Mutating a nanobody against an Hpt domain

The nanobody covers a largely helical surface of an Hpt domain-containing protein from Hyphomicrobiales, where hydrophobic side chains are bordered by polar and charged ones. Every structure and binding effect here comes from computation, not measurement.

Target: MAAFNIACEAPDSGPTPRPSGDRPIDLVHLAKQTGGDKNLEAEVLTIFAKQIRKAVHELPGLSGNAQVRLAHTIAGSAKGVGAFEVARTAEAIENKPGQARLLTAFTKAVVSVDSFIIGLNR

Starting nanobody: QVQLQESGGGLVQAGGSLRLSCVASGRIPSGAFMVWFRQAPGKERKFVAAINSWGSSYAESVKGRFTISRDNAKNTVHLQMNSLKPEDTAVYYCHSVDLESPAKYWGKGTQVTVSS

Numbering is sequential along each chain, not by an antibody scheme. Initially, the binder's CDR1 and framework cover the target's Leu40, Val44 and Ile47, CDR2 reaches Glu43 and Gln51, and CDR3 lies beside Gln33. Each trial mutates the incumbent, the best design so far.

In the first trial, the Ser96 to His variant is set against the incumbent, and its predicted binding is inferior. This CDR3 serine only grazes the target's Gln33, and with histidine the complex cannot be modelled reliably. The ring may crowd its own loop, though the contacts cannot confirm that.

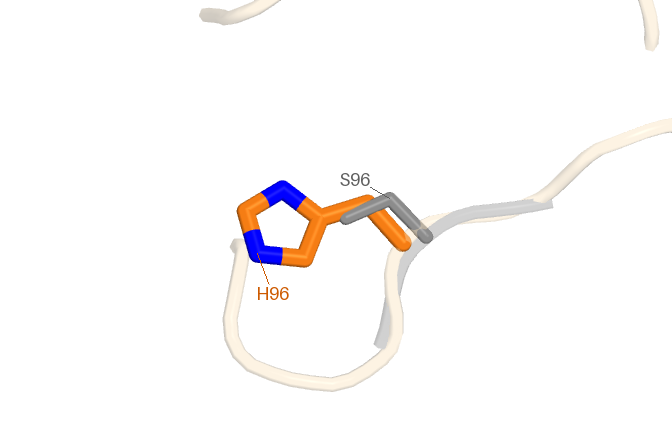
Ser96 to His, with the old side chain gray and the new one orange; target residues, blue in these close-ups, are too distant to appear. Each close-up shows one of several predicted models, with close polar atoms joined by dashes; a bond that most other predictions lack is treated as absent in the text.

The predicted outcome of Gly31 to Leu, Ala50 to Phe, Asn52 to Ile and Trp54 to His is a large loss of binding. In the incumbent, Asn52 hydrogen-bonds to the target's Gln51 and Ser77, and Trp54 rests against Gln51, Lys54 and Leu70. No dependable pose emerges. Isoleucine cannot make those side-chain bonds and histidine offers less surface, but the added bulk at 31 and 50 could also be responsible.

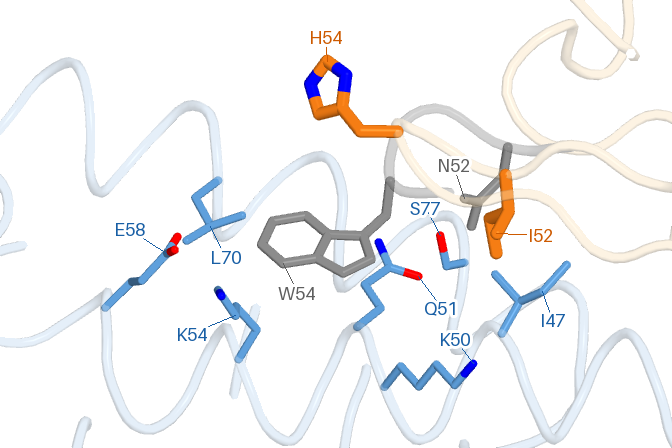
Asn52 to Ile and Trp54 to His, overlaid on the earlier pose near target Gln51, Lys54, Leu70 and Ser77.

Adding Phe33 to Ile should make binding much weaker, according to the prediction. This CDR1 phenylalanine lies against the target's Val44, Ile47, Phe48, Ser77 and Val81, and the variant's placement is uncertain. Since isoleucine is also hydrophobic, the patch probably needs the reach and flat shape of a ring.

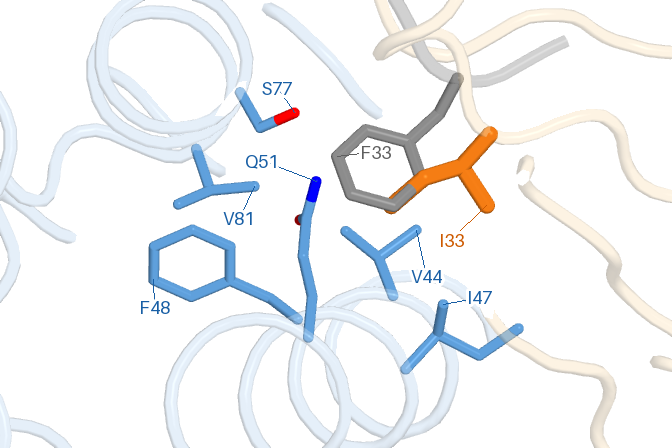
Phe33 to Ile, with target Val44, Ile47, Phe48, Ser77 and Val81.

The expectation is that Phe33 to Ser, Val97 to Tyr, Asp98 to Gln and Lys104 to Thr together greatly weaken binding. Besides removing the ring, they alter CDR3 residues that touch the target's Lys32 and Gln33, and no clear binding mode remains. The ring's loss could suffice, given the previous trial, but the effects cannot be separated.

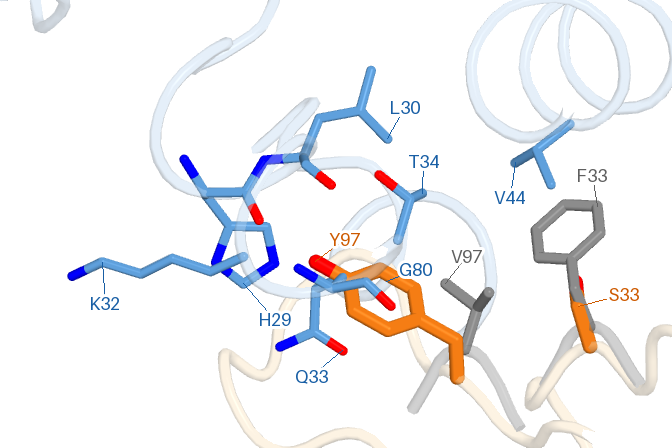
Phe33 to Ser and Val97 to Tyr, overlaid on the earlier pose near target Gln33, Thr34 and Val44.

Set against the incumbent, Ser57 to Tyr has inferior predicted binding. This CDR2 serine hydrogen-bonds to the target's Glu43 while nestling against Ile47. The variant cannot be placed with confidence; tyrosine keeps a hydroxyl, but probably holds it too far out for the same bond.

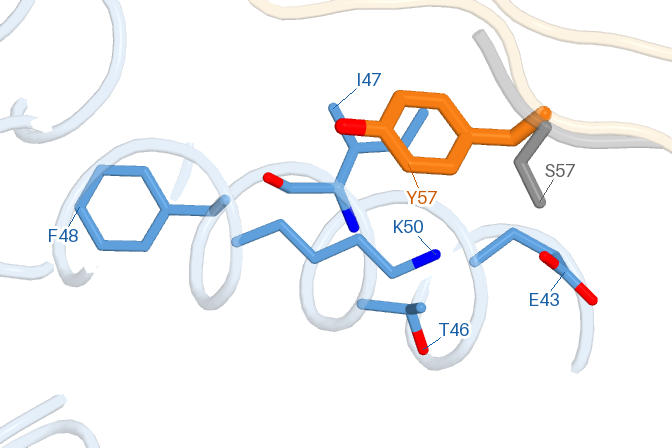
Ser57 to Tyr, overlaid on the earlier pose near target Glu43, Ile47 and Lys50.

For Asn52 to Arg, Ser53 to Asp, Ser57 to Thr and Asp98 to Glu, the computed outcome is a large loss of binding. Again the pose is unresolved. Arginine may be too long for asparagine's bonds to the target's Gln51 and Ser77, and threonine may crowd Ile47, but neither is tested alone. The starting design remains the incumbent.

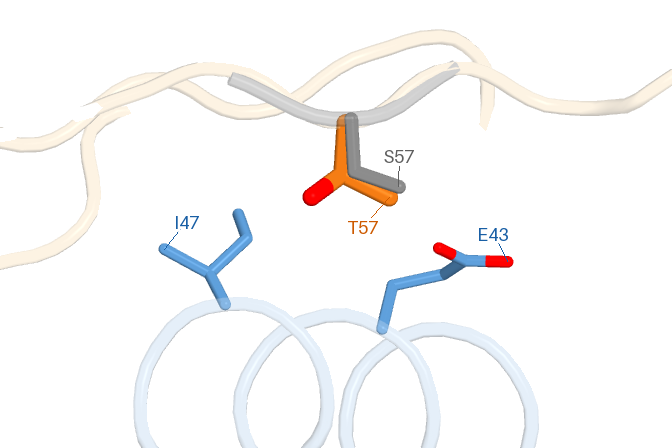
Ser57 to Thr, overlaid on the earlier pose beside target Glu43 and Ile47.

Adding Ser101 to Thr in CDR3 is predicted to make binding weaker. Both residues merely brush the target's Gln33, so the contacts do not explain the loss.

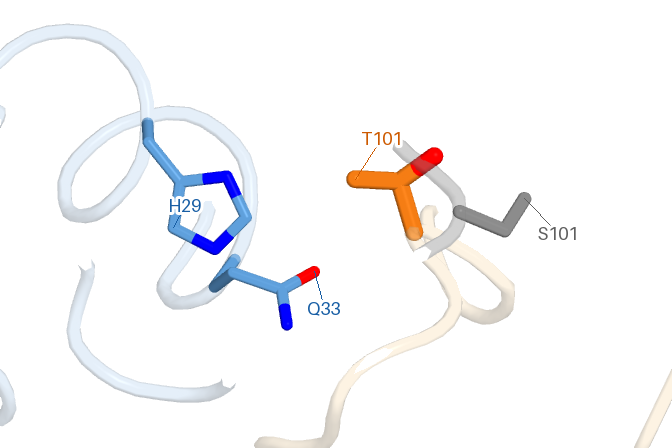
Ser101 to Thr, with target His29 and Gln33.

The prediction is that Pro102 to Gly greatly strengthens binding. Like proline, glycine hardly reaches the target's Gln33, but the whole pose shifts. The binder's Leu99 now packs against Gln33 and hydrogen-bonds to it through its backbone, while the Ser56 backbone bonds to the target's Lys50. In exchange, the binder's Gly31 loses its bond to Ser77, and Phe33 leaves Ser77 and Val81. Proline restricts a backbone and glycine frees it, so CDR3 plausibly settles into a better fit. This variant becomes the incumbent.

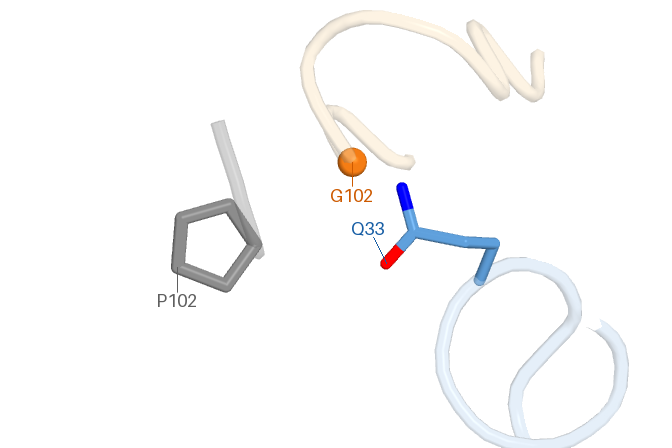
Pro102 to Gly beside target Gln33, with the old binder laid onto the new pose.

When Leu99 to Trp is compared with the incumbent, its predicted binding is far inferior. This CDR3 leucine sits among the target's Gln33, Gly80 and Val81, and tryptophan yields no trustworthy pose. The space seems too small for its fused rings.

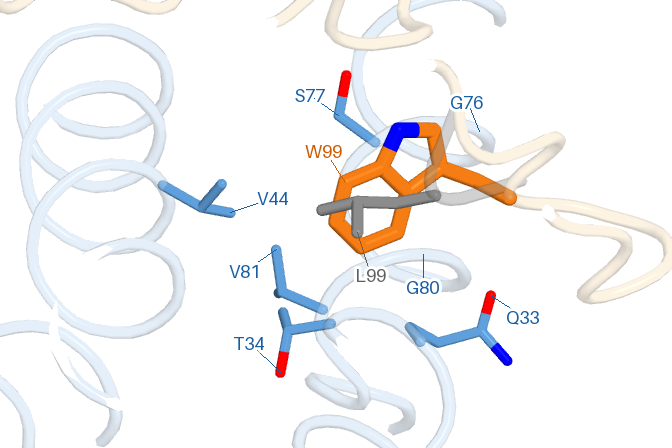
Leu99 to Trp, with target Gln33, Val44, Gly80 and Val81.

The modelled outcome of Val97 to Ile is a loss of binding. Valine lightly touches the target's Gln33 and Leu40, whereas isoleucine presses on Leu40, and the binder's Lys104 gains packing against Gln33. These contacts leave the loss unexplained: more packing need not mean a better design.

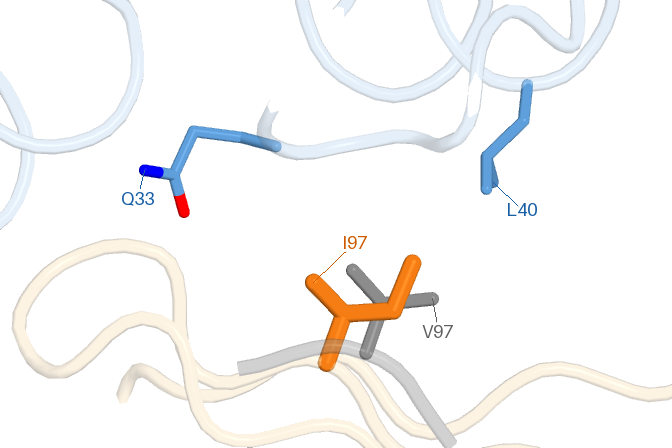
Val97 to Ile, with target Gln33 and Leu40.

Adding Lys104 to Asn should, by computation, make binding much weaker. This CDR3 lysine hydrogen-bonds to the backbone of the target's Gln33 and lies along Gly35, while asparagine only skims Gln33. It is polar too, but apparently too short to reach.

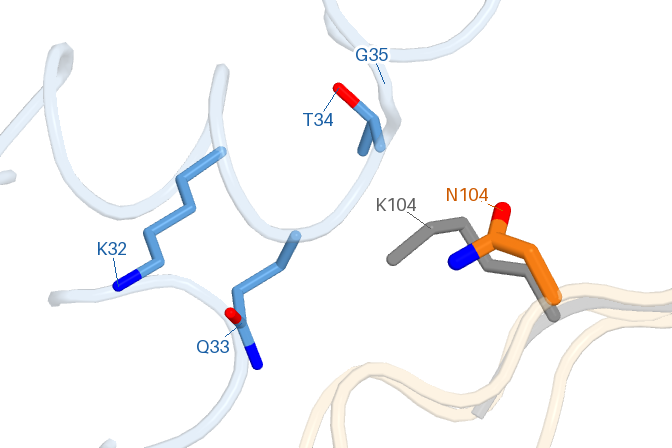
Lys104 to Asn, with target Lys32, Gln33, Thr34 and Gly35.

The expectation is that Ser30 to Asp, Ala32 to Thr, Phe33 to Tyr and Ala103 to Asp together strengthen binding. Tyrosine keeps an aromatic ring on the target's Val44 and Ile47, and the other positions make no lasting target contact before or after. The binder's Glu100 gains a backbone hydrogen bond to Gln33, while Trp54 leaves the target's Leu70. No single mutation can be credited, and all four pass into the new incumbent.

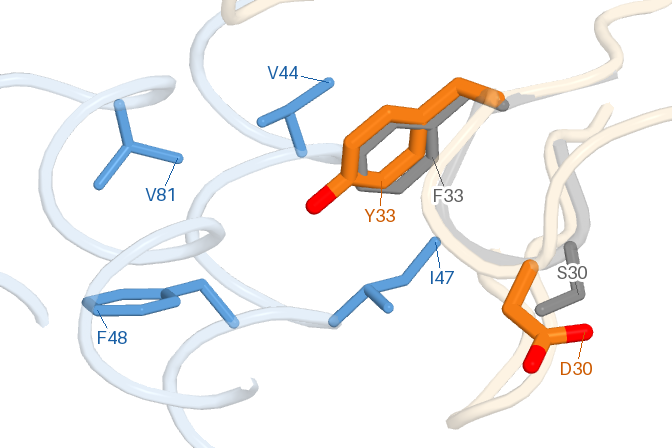
Phe33 to Tyr and Ser30 to Asp, with target Val44, Ile47, Phe48 and Val81.

The variant with Thr32 to Ala, Ser56 to Pro, Val97 to Leu and Glu100 to Gln is set against the incumbent, and its predicted binding is inferior. Proline preserves the backbone bond to the target's Lys50, and leucine reaches Thr34. However, glutamine, though still against Gly76, lacks Glu100's backbone bond to Gln33, and the binder's Lys104 comes off Gly35. A less well seated CDR3 is one possible reading.

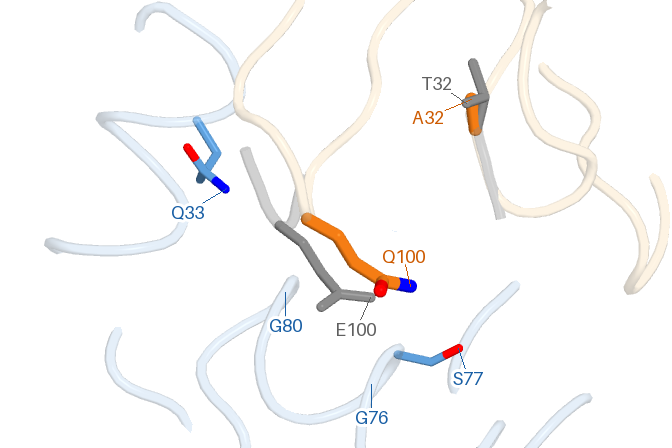
Glu100 to Gln and Thr32 to Ala, with target Gln33, Gly76, Ser77 and Gly80.

The computed outcome of Thr32 to Ala, Tyr33 to Phe, Ser56 to Thr and Glu100 to Gln is a loss of binding. Contacts at binder positions 33 and 56 persist, but position 100 again loses its bond to the target's Gln33. The mutations at 32 and 100, shared with the previous trial, are suspects, though neither is isolated.

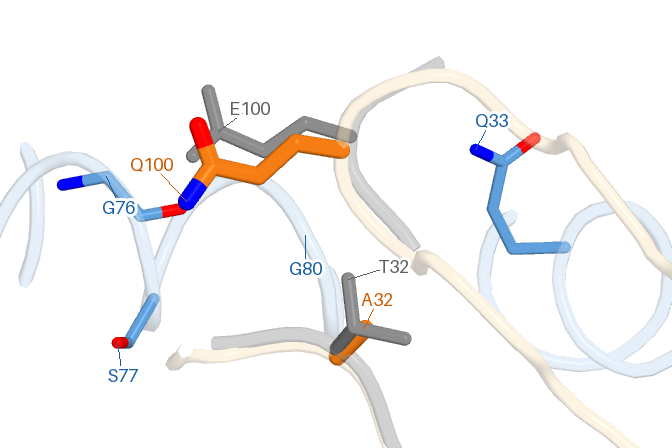
Glu100 to Gln and Thr32 to Ala in this variant, near target Gln33, Gly76 and Ser77.

Adding Gly31 to Thr in CDR1 is predicted to make binding tighter. Glycine has no persistent target contact in the incumbent, whereas threonine just reaches the target's Thr73 and Ser77. The binder's Leu99 also trades Val81 for Val44. A small polar side chain may suit these hydroxyl-bearing neighbours or steady the loop. This variant becomes the incumbent.

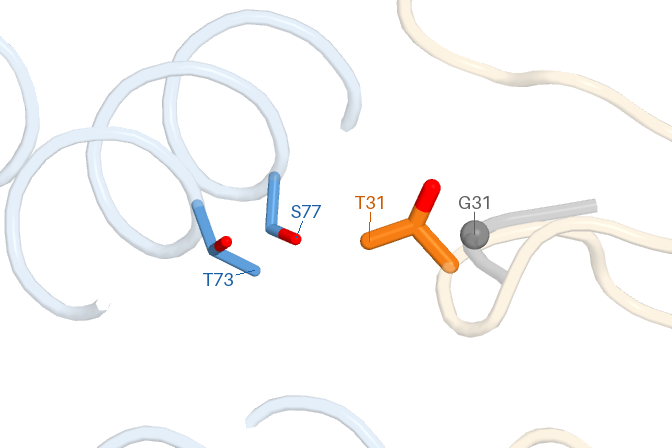
Gly31 to Thr, with target Thr73 and Ser77.

The prediction is that Leu99 to Tyr greatly weakens binding. Leucine now fits among the target's Gln33, Val44 and Gly80, and tyrosine leaves the pose in doubt. As with tryptophan, a rigid ring probably overfills the site.

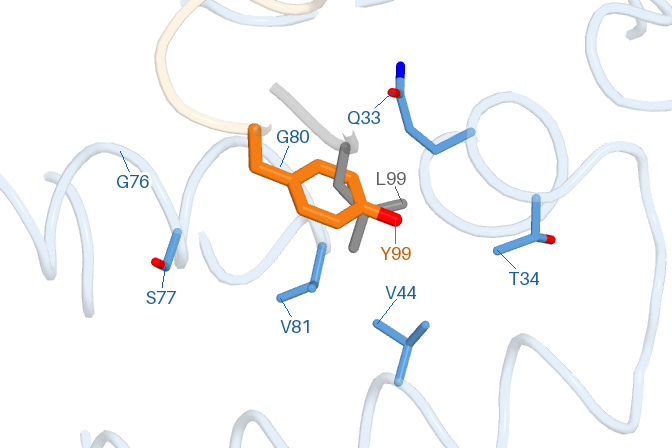
Leu99 to Tyr, with target Gln33, Val44, Gly80 and Val81.

The best design overall carries Ser30 to Asp, Gly31 to Thr, Ala32 to Thr, Phe33 to Tyr, Pro102 to Gly and Ala103 to Asp. Its interface is confidently modelled, and its predicted binding is far better than the starting design's.

Final nanobody: QVQLQESGGGLVQAGGSLRLSCVASGRIPDTTYMVWFRQAPGKERKFVAAINSWGSSYAESVKGRFTISRDNAKNTVHLQMNSLKPEDTAVYYCHSVDLESGDKYWGKGTQVTVSS

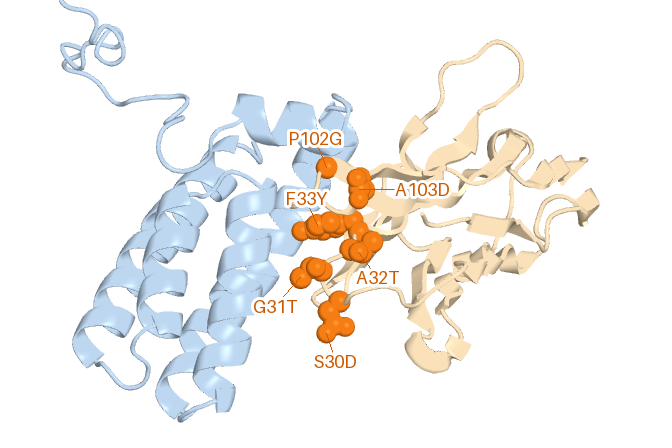
The final complex, target pale blue and binder pale orange, with side chains that differ from the start as orange spheres.

The predictions favor an aromatic ring at binder position 33 over the target's Val44 and Ile47, leucine at 99 among Gln33, Val44 and Gly80, and a long lysine at 104 to reach the Gln33 backbone. They favor a small serine at 57 to bond with Glu43, threonine at 31, and flexible glycine at 102. The binder's Val35, Phe37 and Phe47 cover the target's Leu40, and Trp54 rests on Gln51 and Thr73, though none is tested alone. The changes they disfavor are removing the ring at 33, shortening 104, putting aromatics at 57 or 99, and enlarging 96, 97 or 101.